# Fitting a minibinder to a PhoD-like phosphatase domain

A surface built from helix, strands and loops poses a mixed chemical problem. Covering its nonpolar side chains is favorable, but every polar group covered loses its water and needs a new partner. Here a 72-residue minibinder meets such a site on a bacterial PhoD-like phosphatase metallophosphatase domain-containing protein.

Target sequence: MLGDEQERWLFDGFNGSKARWNVIPQQVMVAPADHAAGPDRTFSMDQWSGCDAARTRLMKFLATRRPSNPIVLTGDIHSNWVNDLKVDFFDPKSPVVATEFVGRSITSGGDGADRPDNYSTILAENPFVKFYNGQRGYVSREVTAKQMRADYRIVEYVTRPGAPRQTRASFVVEDGRPGAQEA

Starting binder: VRIADLERRSPDALAELIQDNPGLRLRIPARDGARYRLEVVYDRRRNRLVVEVFDARGRPLLRIDAPGARRR

Predicted complex (target, then binder):
């Protein structure tokens, strides 16, 4: 994911930032979960999950330097997620250092499902996952001085205009308090 | 996207960009009373990451269209 130059640029930028919200938009989920998760943990080369060292360096940087309100906004998978980001994703004692909001690509084909086939496996094996949903839709994100709010809105169909929209879940990250809370 | 173009469009909600993925970073001051809406979309057909920032009235303040991650 990150080369040495890009990583150095990112870390230097956070060290110098006085912004209230420090946001990293990207296309590859940082949290180490994927659709094929299981005991053997199959990862693709296009995901951060295949770059454990780079992910760990980023998480350790966030834990040590603690830039203001770090948020990752990811837009490249077939499903919707909210993830706690941690130095050790599988240790419940590891503090949350950032939140990742993942929304489906708007160009994804096919119908979605509230609970994809791997739903129970994903949640059982990945305790940092706070929300996982396969329904088609979008993520509306609103940012103020006090919070970032993400609304996961689903659309029941896309084959014709006027599909009803439903807020499937909402999450809030409060200024100064890492971690998303369901709202 | 040039820094000067970003600053003229959105002086209060600056974004810093590196053209190469994953070098995107947004700095959102979120001064009291400010409200922004963010959209991040990956356009798979073009392999481009599109980021948009809107003000409280839904007016676009910033749009970034950057290269996506390389695929092999």
């Amino acid at each position: 994911m990150l080369g040495d130059e890009q990583e150095r640029w990112l870390f230097d930028g956070f060290n110098g930032s006085k912004a209230r919200w420090n946001v990293i938009p990207q296309q590859v989920m940082v949290a180490p979960a994927d659709h094929a998760a299981g005991p053997d943990r199959t990862f693709s080369m296009d995901q951060w999950s295949g770059c454990d060292a780079a992910r760990t360096r980023l998480m350790k940087f966030l834990a040590t330097r603690r830039p203001s309100n770090p948020i990752v906004l990811t837009g490249d998978i077939h499903s919707n997620w909210v993830n706690d980001l941690k130095v050790d994703f599988f240790d419940p004692k590891s503090p949350v250092v950032a939140t990742e909001f993942v929304g489906r690509s708007i160009t994804s084909g096919g119908d979605g499902a509230d609970r994809p086939d791997n739903y129970s496996t994903i949640l059982a094996e990945n305790p940092f996952v706070k929300f996982y949903n396969g329904q088609r839709g979008y993520v509306s994100r609103e940012v103020t001085a006090k919070q970032m709010r993400a609304d996961y809105r689903i659309v029941e169909y896309v084959t014709r205009p006027g599909a009803p929209r439903q807020t499937r879940a909402s999450f809030v990250v409060e200024d100064g308090r890492p971690g998303a809370q369901e709202a | 996207v040039r820094i000067a173009d970003l600053e003229r469009r959105s002086p209060d909600a600056l974004a810093e960009l590196i053209q190469d993925n994953p070098g995107l970073r947004l700095r959102i001051p979120a001064r009291d009373g400010a409200r922004y809406r963010l959209e991040v979309v990956y356009d798979r057909r073009r392999n481009r990451l599109v980021v948009e920032v809107f003000d409280a009235r839904g007016r676009p303040l910033l749009r970034i269209d950057a290269p996506g991650a390389r695929r092999r």

All structures and outcomes come from computer prediction, with nothing measured in a laboratory. Each variant is compared with the reference, the best design so far, and its mutations are kept only if it becomes the new reference.

## The binder's central strands and adjoining loop

What happens when binder arginine 35 is changed to alanine?

Result: The variant is a poorer predicted binder. From its loop, Arg35 lies against target Glu142 and Thr144 and forms a salt bridge with the glutamate. Alanine is uncharged and only grazes that patch, which probably explains the loss.

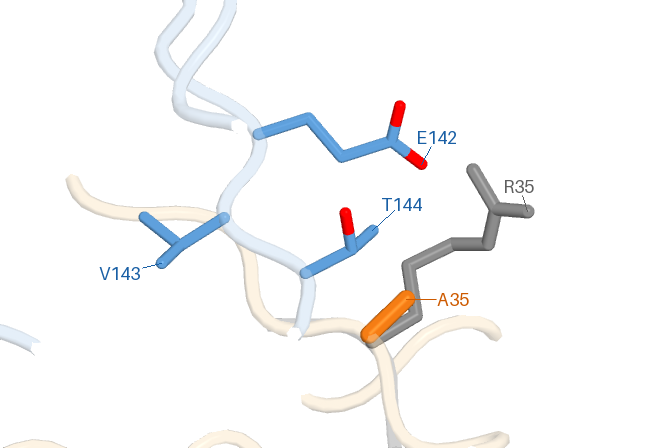
Arginine 35 to alanine near target Glu142, Val143 and Thr144, with the old side chain gray, the new one orange and target residues blue. Only one of the repeated predictions is pictured each time, with dashes for its possible hydrogen bonds; the text goes by what most predictions agree on, which may be fewer bonds.

How does the binder fare with leucine 24 to glutamine and valine 40 to threonine?

Result: It underperforms in silico. Leu24, in the second strand, rests on target Pro25, whereas glutamine hardly reaches it. In the third strand, Thr40 trades valine's contacts with target Pro25 and Leu73 for hydrogen bonds to Val139 and Arg141. Lost nonpolar contact may be the cost, but the two mutations cannot be separated.

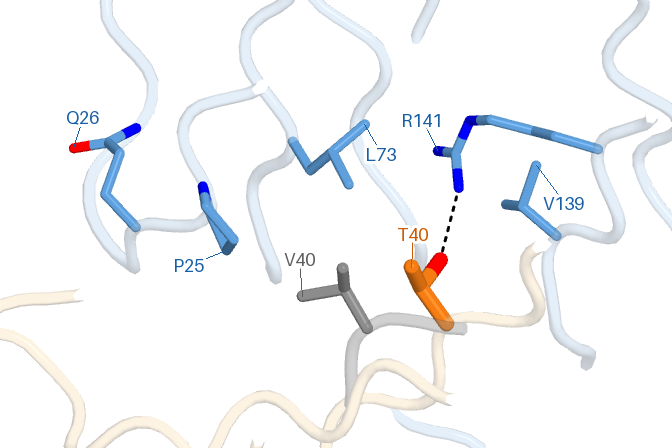
Valine 40 to threonine, with target Pro25, Gln26, Leu73, Val139 and Arg141.

What follows from changing binder tyrosine 42 to aspartate?

Result: The mutation is predicted to diminish binding greatly. Tyr42, in the third strand, leans on target Gln27. The aspartate variant has no reliable bound arrangement, so its contacts cannot be read. A short, charged group is plausibly a poor substitute for a broad ring.

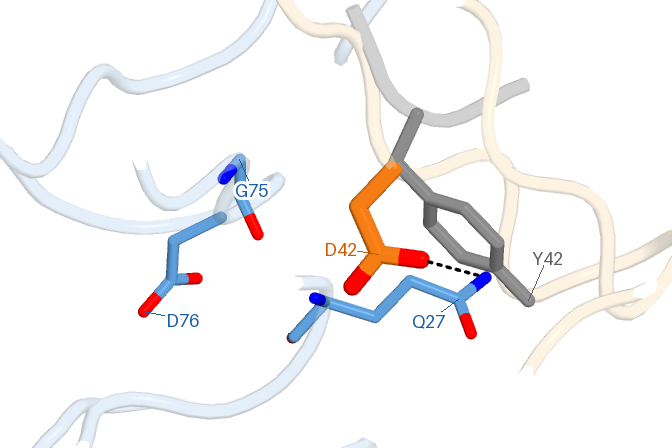
Tyrosine 42 to aspartate, with target Gln27, Gly75 and Asp76.

What is the effect of binder leucine 26 to valine?

Result: The variant is expected to be a weaker binder. Both residues pair their second-strand backbone with target Val23 and touch Pro25, but only leucine also packs against Val23. Valine, one carbon shorter, seems to lack the reach.

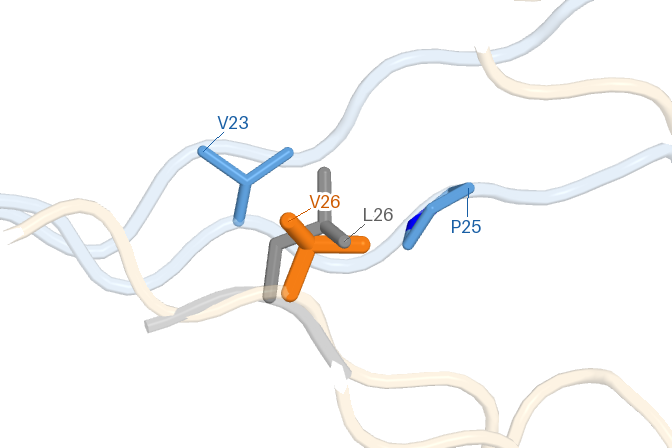
Leucine 26 to valine, with target Val23 and Pro25.

## Where the second strand meets the target's helix

What does binder arginine 25 to phenylalanine do?

Result: It is predicted to boost binding, and the variant becomes the reference. Arg25 lies against Trp9, Leu10 and Gly13 of the target's helix. Phenylalanine keeps these neighbors and adds target Phe14, Asn22 and Ile24. This largely nonpolar pocket probably suits a ring that fills it without burying a charge.

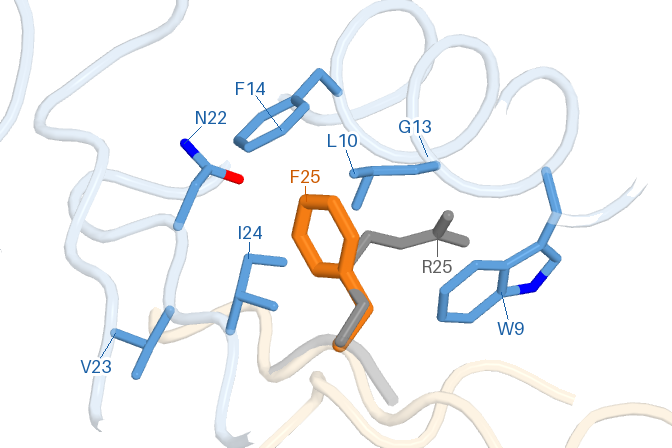
Arginine 25 to phenylalanine, with target Trp9, Leu10, Gly13, Phe14, Asn22, Val23 and Ile24.

What about binder phenylalanine 25 to tryptophan?

Result: Tryptophan makes a poorer predicted binder. It touches the same target residues and even adds a hydrogen bond to Asn22, so the contacts do not explain the decline. The larger ring may fit less comfortably.

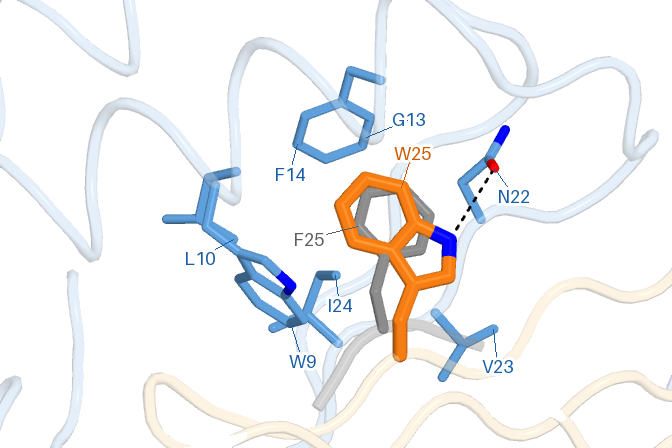
Phenylalanine 25 to tryptophan, with target Trp9, Leu10, Gly13, Phe14, Asn22, Val23 and Ile24.

## The binder's third strand

How does binder tyrosine 42 to arginine compare?

Result: This variant underperforms in silico. In the current reference, Tyr42 covers target Gln27, Gly75 and Asp76, while arginine retains only Gln27. With both a negative and a positive replacement faring worse, the flat ring appears to matter more than charge.

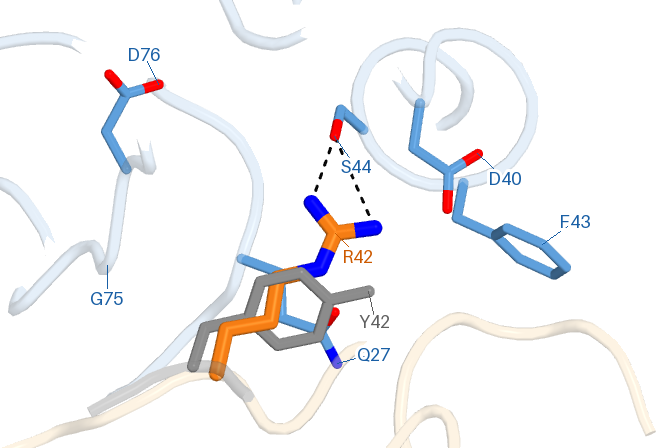
Tyrosine 42 to arginine, with target Gln27, Asp40, Phe43, Ser44, Gly75 and Asp76.

What comes of binder valine 40 to phenylalanine?

Result: The variant is expected to be a stronger binder and is the new reference. Valine touches target Pro25 and Leu73, and the ring extends to Gln26 and Thr74 as well, probably filling spare room. Binder Tyr42 and Asn47 also gain hydrogen bonds to target Gln27, although a few contacts elsewhere lapse.

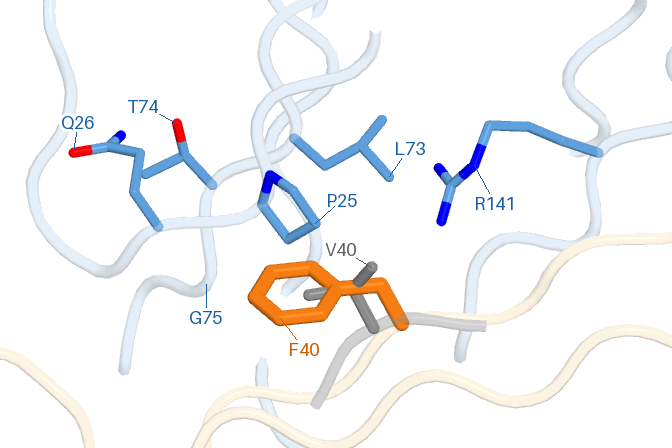
Valine 40 to phenylalanine, with target Pro25, Gln26, Leu73, Thr74, Gly75 and Arg141.

## The binder's N-terminal region

What happens with isoleucine 18 to phenylalanine and proline 22 to serine together in the binder?

Result: The pair is predicted to diminish binding sharply. The binder docks differently, and position 18, in the first strand, leaves target Trp9 for Ser140. Pro22 only brushes target Gln6, and serine holds no lasting contact. This variant alone cannot assign the blame.

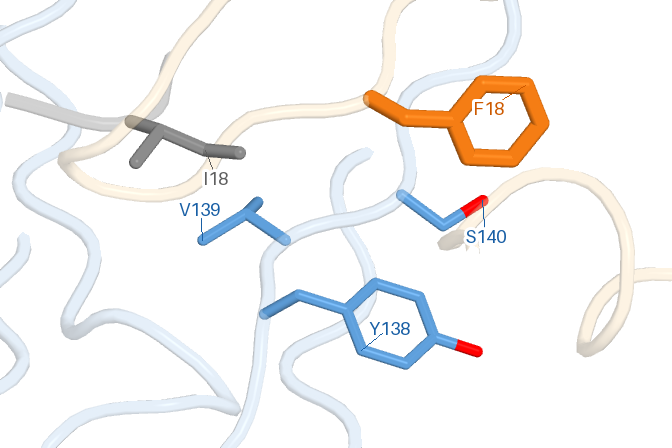
Isoleucine 18 to phenylalanine, with the old binder overlaid on the new pose and target Tyr138, Val139 and Ser140 drawn.

And binder proline 22 to serine alone?

Result: It gives a poorer predicted binder. The pose again changes, and the faint contact with target Gln6 disappears. So small a contact hardly explains the outcome. Proline restricts backbone rotation and may instead help set the shape of the second strand.

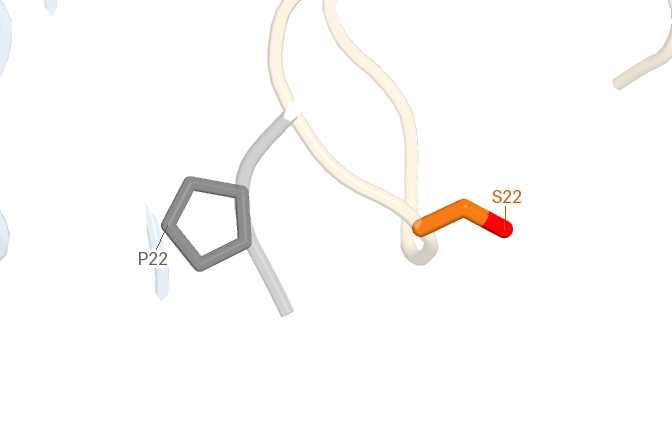
Proline 22 to serine, with the old binder overlaid on the new pose and no target residue close enough to draw.

What does binder glycine 23 to valine bring?

Result: Predicted binding is about unchanged. Glycine, in the second strand, skims target Gln6 and Trp9, while valine settles against Trp9. Binder Arg44 and Arg45 gain backbone hydrogen bonds to target Thr107, and binder Asn47 loses its bond to Gln27. These changes yield no net benefit, and Gly23 stays.

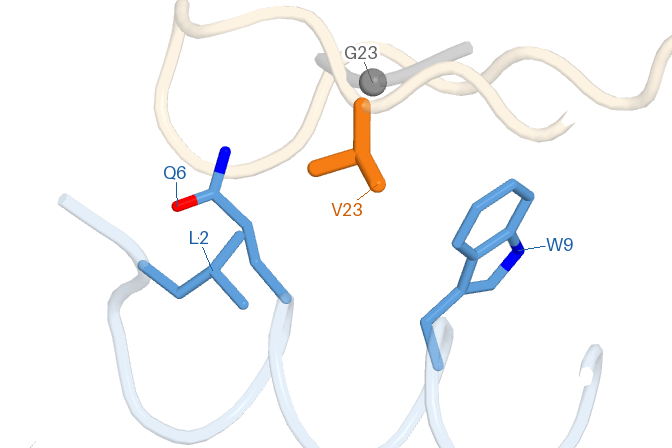
Glycine 23 to valine, with target Leu2, Gln6 and Trp9.

How does binder isoleucine 18 to phenylalanine fare alone?

Result: It performs about like the reference in silico and is not kept. Either side chain rests on target Trp9, and a new hydrogen bond from binder Asn21 to target Gln6 brings no evident gain. The earlier steep decline therefore seems to require Ser22.

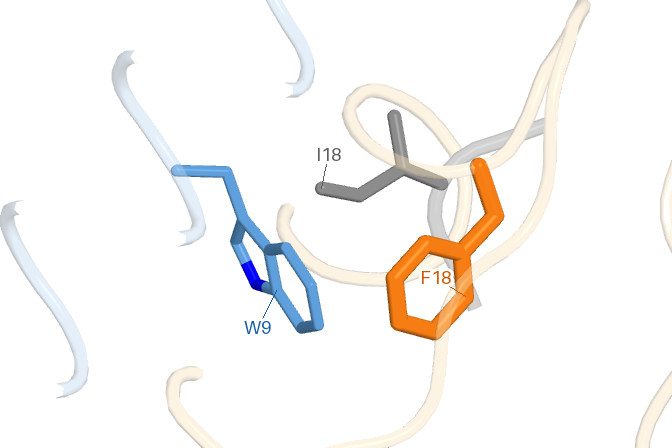
Isoleucine 18 to phenylalanine, with target Trp9.

What if binder serine 10 to proline accompanies isoleucine 18 to phenylalanine?

Result: This variant outperforms the reference in silico and replaces it, carrying both mutations forward. Phe18 now spans target Glu5, Gln6 and Trp9, and binder Glu16 joins it on Trp9, while binder Leu26 and Arg27 give up some contacts. Loop position 10 makes no persistent target contact as either residue. Since Phe18 alone is neutral, proline may act indirectly, stiffening the loop and positioning the first strand. It is not tested without Phe18.

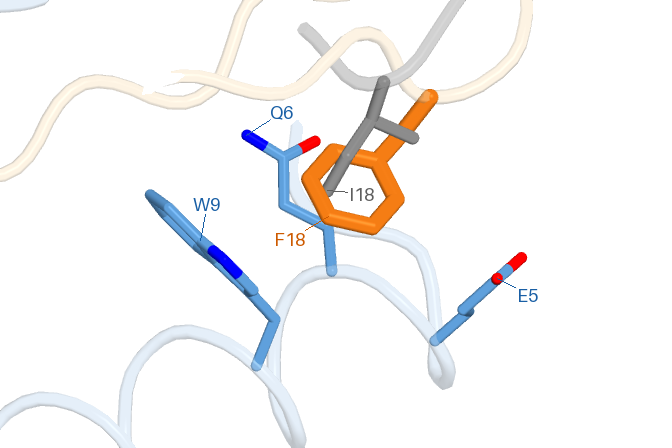
Isoleucine 18 to phenylalanine, with the old binder overlaid on the new pose and target Glu5, Gln6 and Trp9 drawn.

## The central strands, loops and tail

What is the effect of binder arginine 35 to lysine?

Result: Binding is predicted to stay about level, and Arg35 remains. Lysine preserves the salt bridge to target Glu142 and the contact with Thr144. Taken with the alanine variant, this suggests that either long, positive side chain serves.

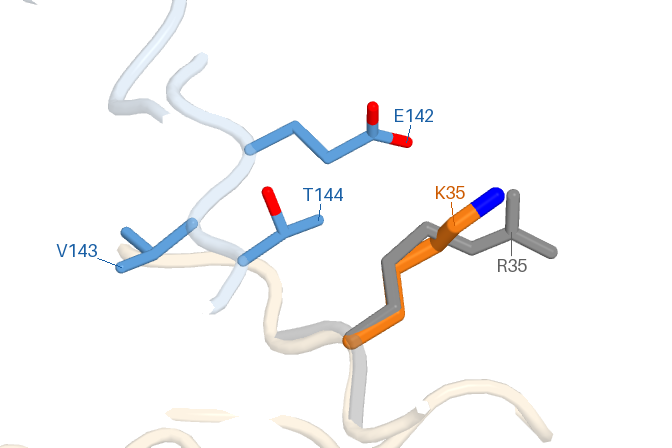
Arginine 35 to lysine, with target Glu142, Val143 and Thr144.

How does the binder respond to leucine 26 to asparagine with arginine 72 to glutamine?

Result: It is expected to be a much weaker binder. Asn26 still touches target Val23 but loses leucine's backbone pairing with it, and binder Glu16 and Phe18 lose contacts on the target's helix. Terminal position 72 has no stable target contact either way. Asn26 is thus the likelier cause, though it is not isolated.

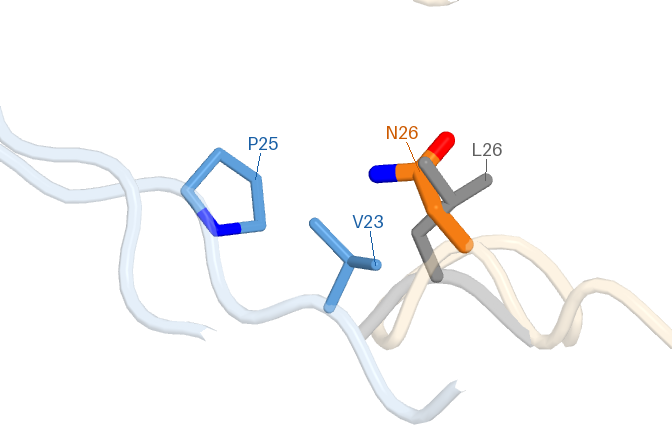
Leucine 26 to asparagine, with target Val23 and Pro25.

What follows from binder leucine 26 to phenylalanine with phenylalanine 40 to glutamine?

Result: The variant is a far poorer predicted binder. Phe26 keeps the pairing with target Val23 and adds contact with Pro25. Gln40 exchanges the ring's packing on target Pro25, Gln26, Leu73 and Thr74 for hydrogen bonds to Thr74, Val139 and Arg141. The pose shifts, and binder Phe18 leaves target Glu5 and Gln6. As with Thr40, polar bonds may not repay lost packing, but Phe26 could share the blame.

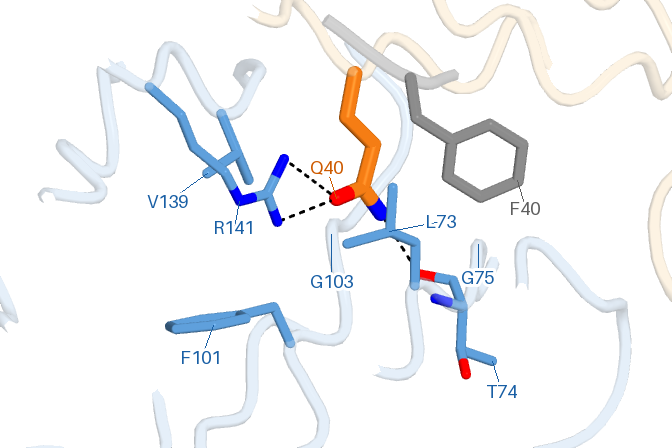
Phenylalanine 40 to glutamine, with target Leu73, Thr74, Gly75, Phe101, Gly103, Val139 and Arg141.

What does binder arginine 31 to histidine do?

Result: It leaves predicted binding much the same and is not kept. Both loop residues only graze target Ala145, so there is probably little to gain or lose.

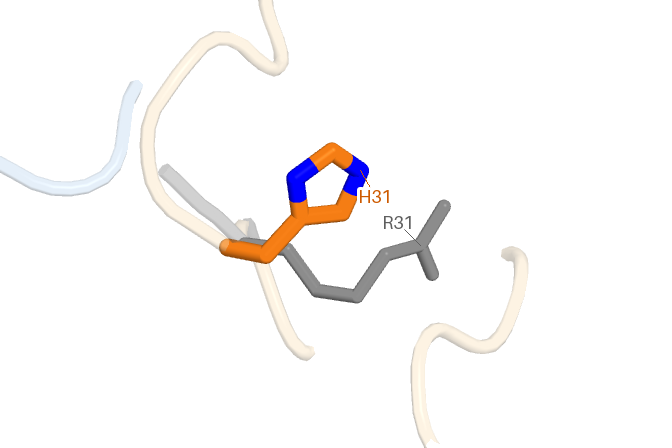
Arginine 31 to histidine, with no target residue close enough to draw.

What comes of binder arginine 71 to glutamate?

Result: The variant roughly matches the reference in silico, and Arg71 stays. In the tail, arginine makes only glancing contact with target Thr42 and Met45. Glutamate rests on target Phe43 but approaches the like charge of Asp46, and these effects may cancel.

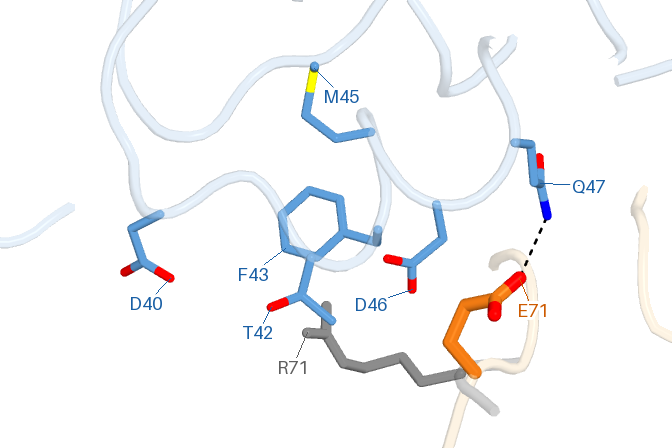
Arginine 71 to glutamate, with target Asp40, Thr42, Phe43, Met45, Asp46 and Gln47.

## What this target wants from a binder

The best design combines serine 10 to proline, isoleucine 18 to phenylalanine, arginine 25 to phenylalanine and valine 40 to phenylalanine. It is expected to be a much stronger binder than the starting design, and its interface is predicted with confidence.

Final binder: VRIADLERRPPDALAELFQDNPGLFLRIPARDGARYRLEFVYDRRRNRLVVEVFDARGRPLLRIDAPGARRR

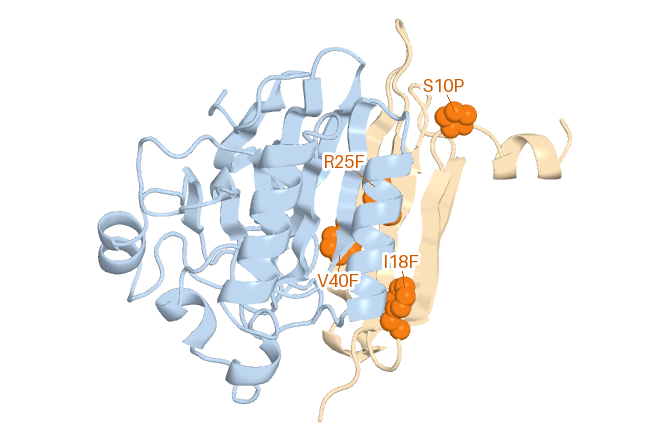
The whole final complex, with the target pale blue, the binder pale orange and side chains that differ from the start as orange spheres.

The predictions favor a binder anchored by backbone pairing on two sides. Binder Leu26 and Ile28 pair with target Val23, Arg20 and Trp21, while binder Tyr36 and Leu38 pair with target Val143 and Arg141.

Around that frame they favor well-fitted nonpolar side chains: phenylalanine at binder position 25 against the target's helix, phenylalanine at 40 over target Pro25 and Leu73, and leucine at 26. Position 42 does best with tyrosine beside target Gln27, and position 35 with arginine or lysine for target Glu142. Pro22 is worth keeping, and Phe18 on target Trp9 helps when paired with Pro10. Positions 23, 31 and 71 tolerate the replacements tried.

The predictions disfavor tryptophan or arginine at 25, valine at 26, alanine at 35, serine at 22 and charged residues at 42. Polar residues at 24, 26 and 40 also look unfavorable, although each appears only alongside another mutation. On this surface, an extra hydrogen bond is no assurance of better predicted binding.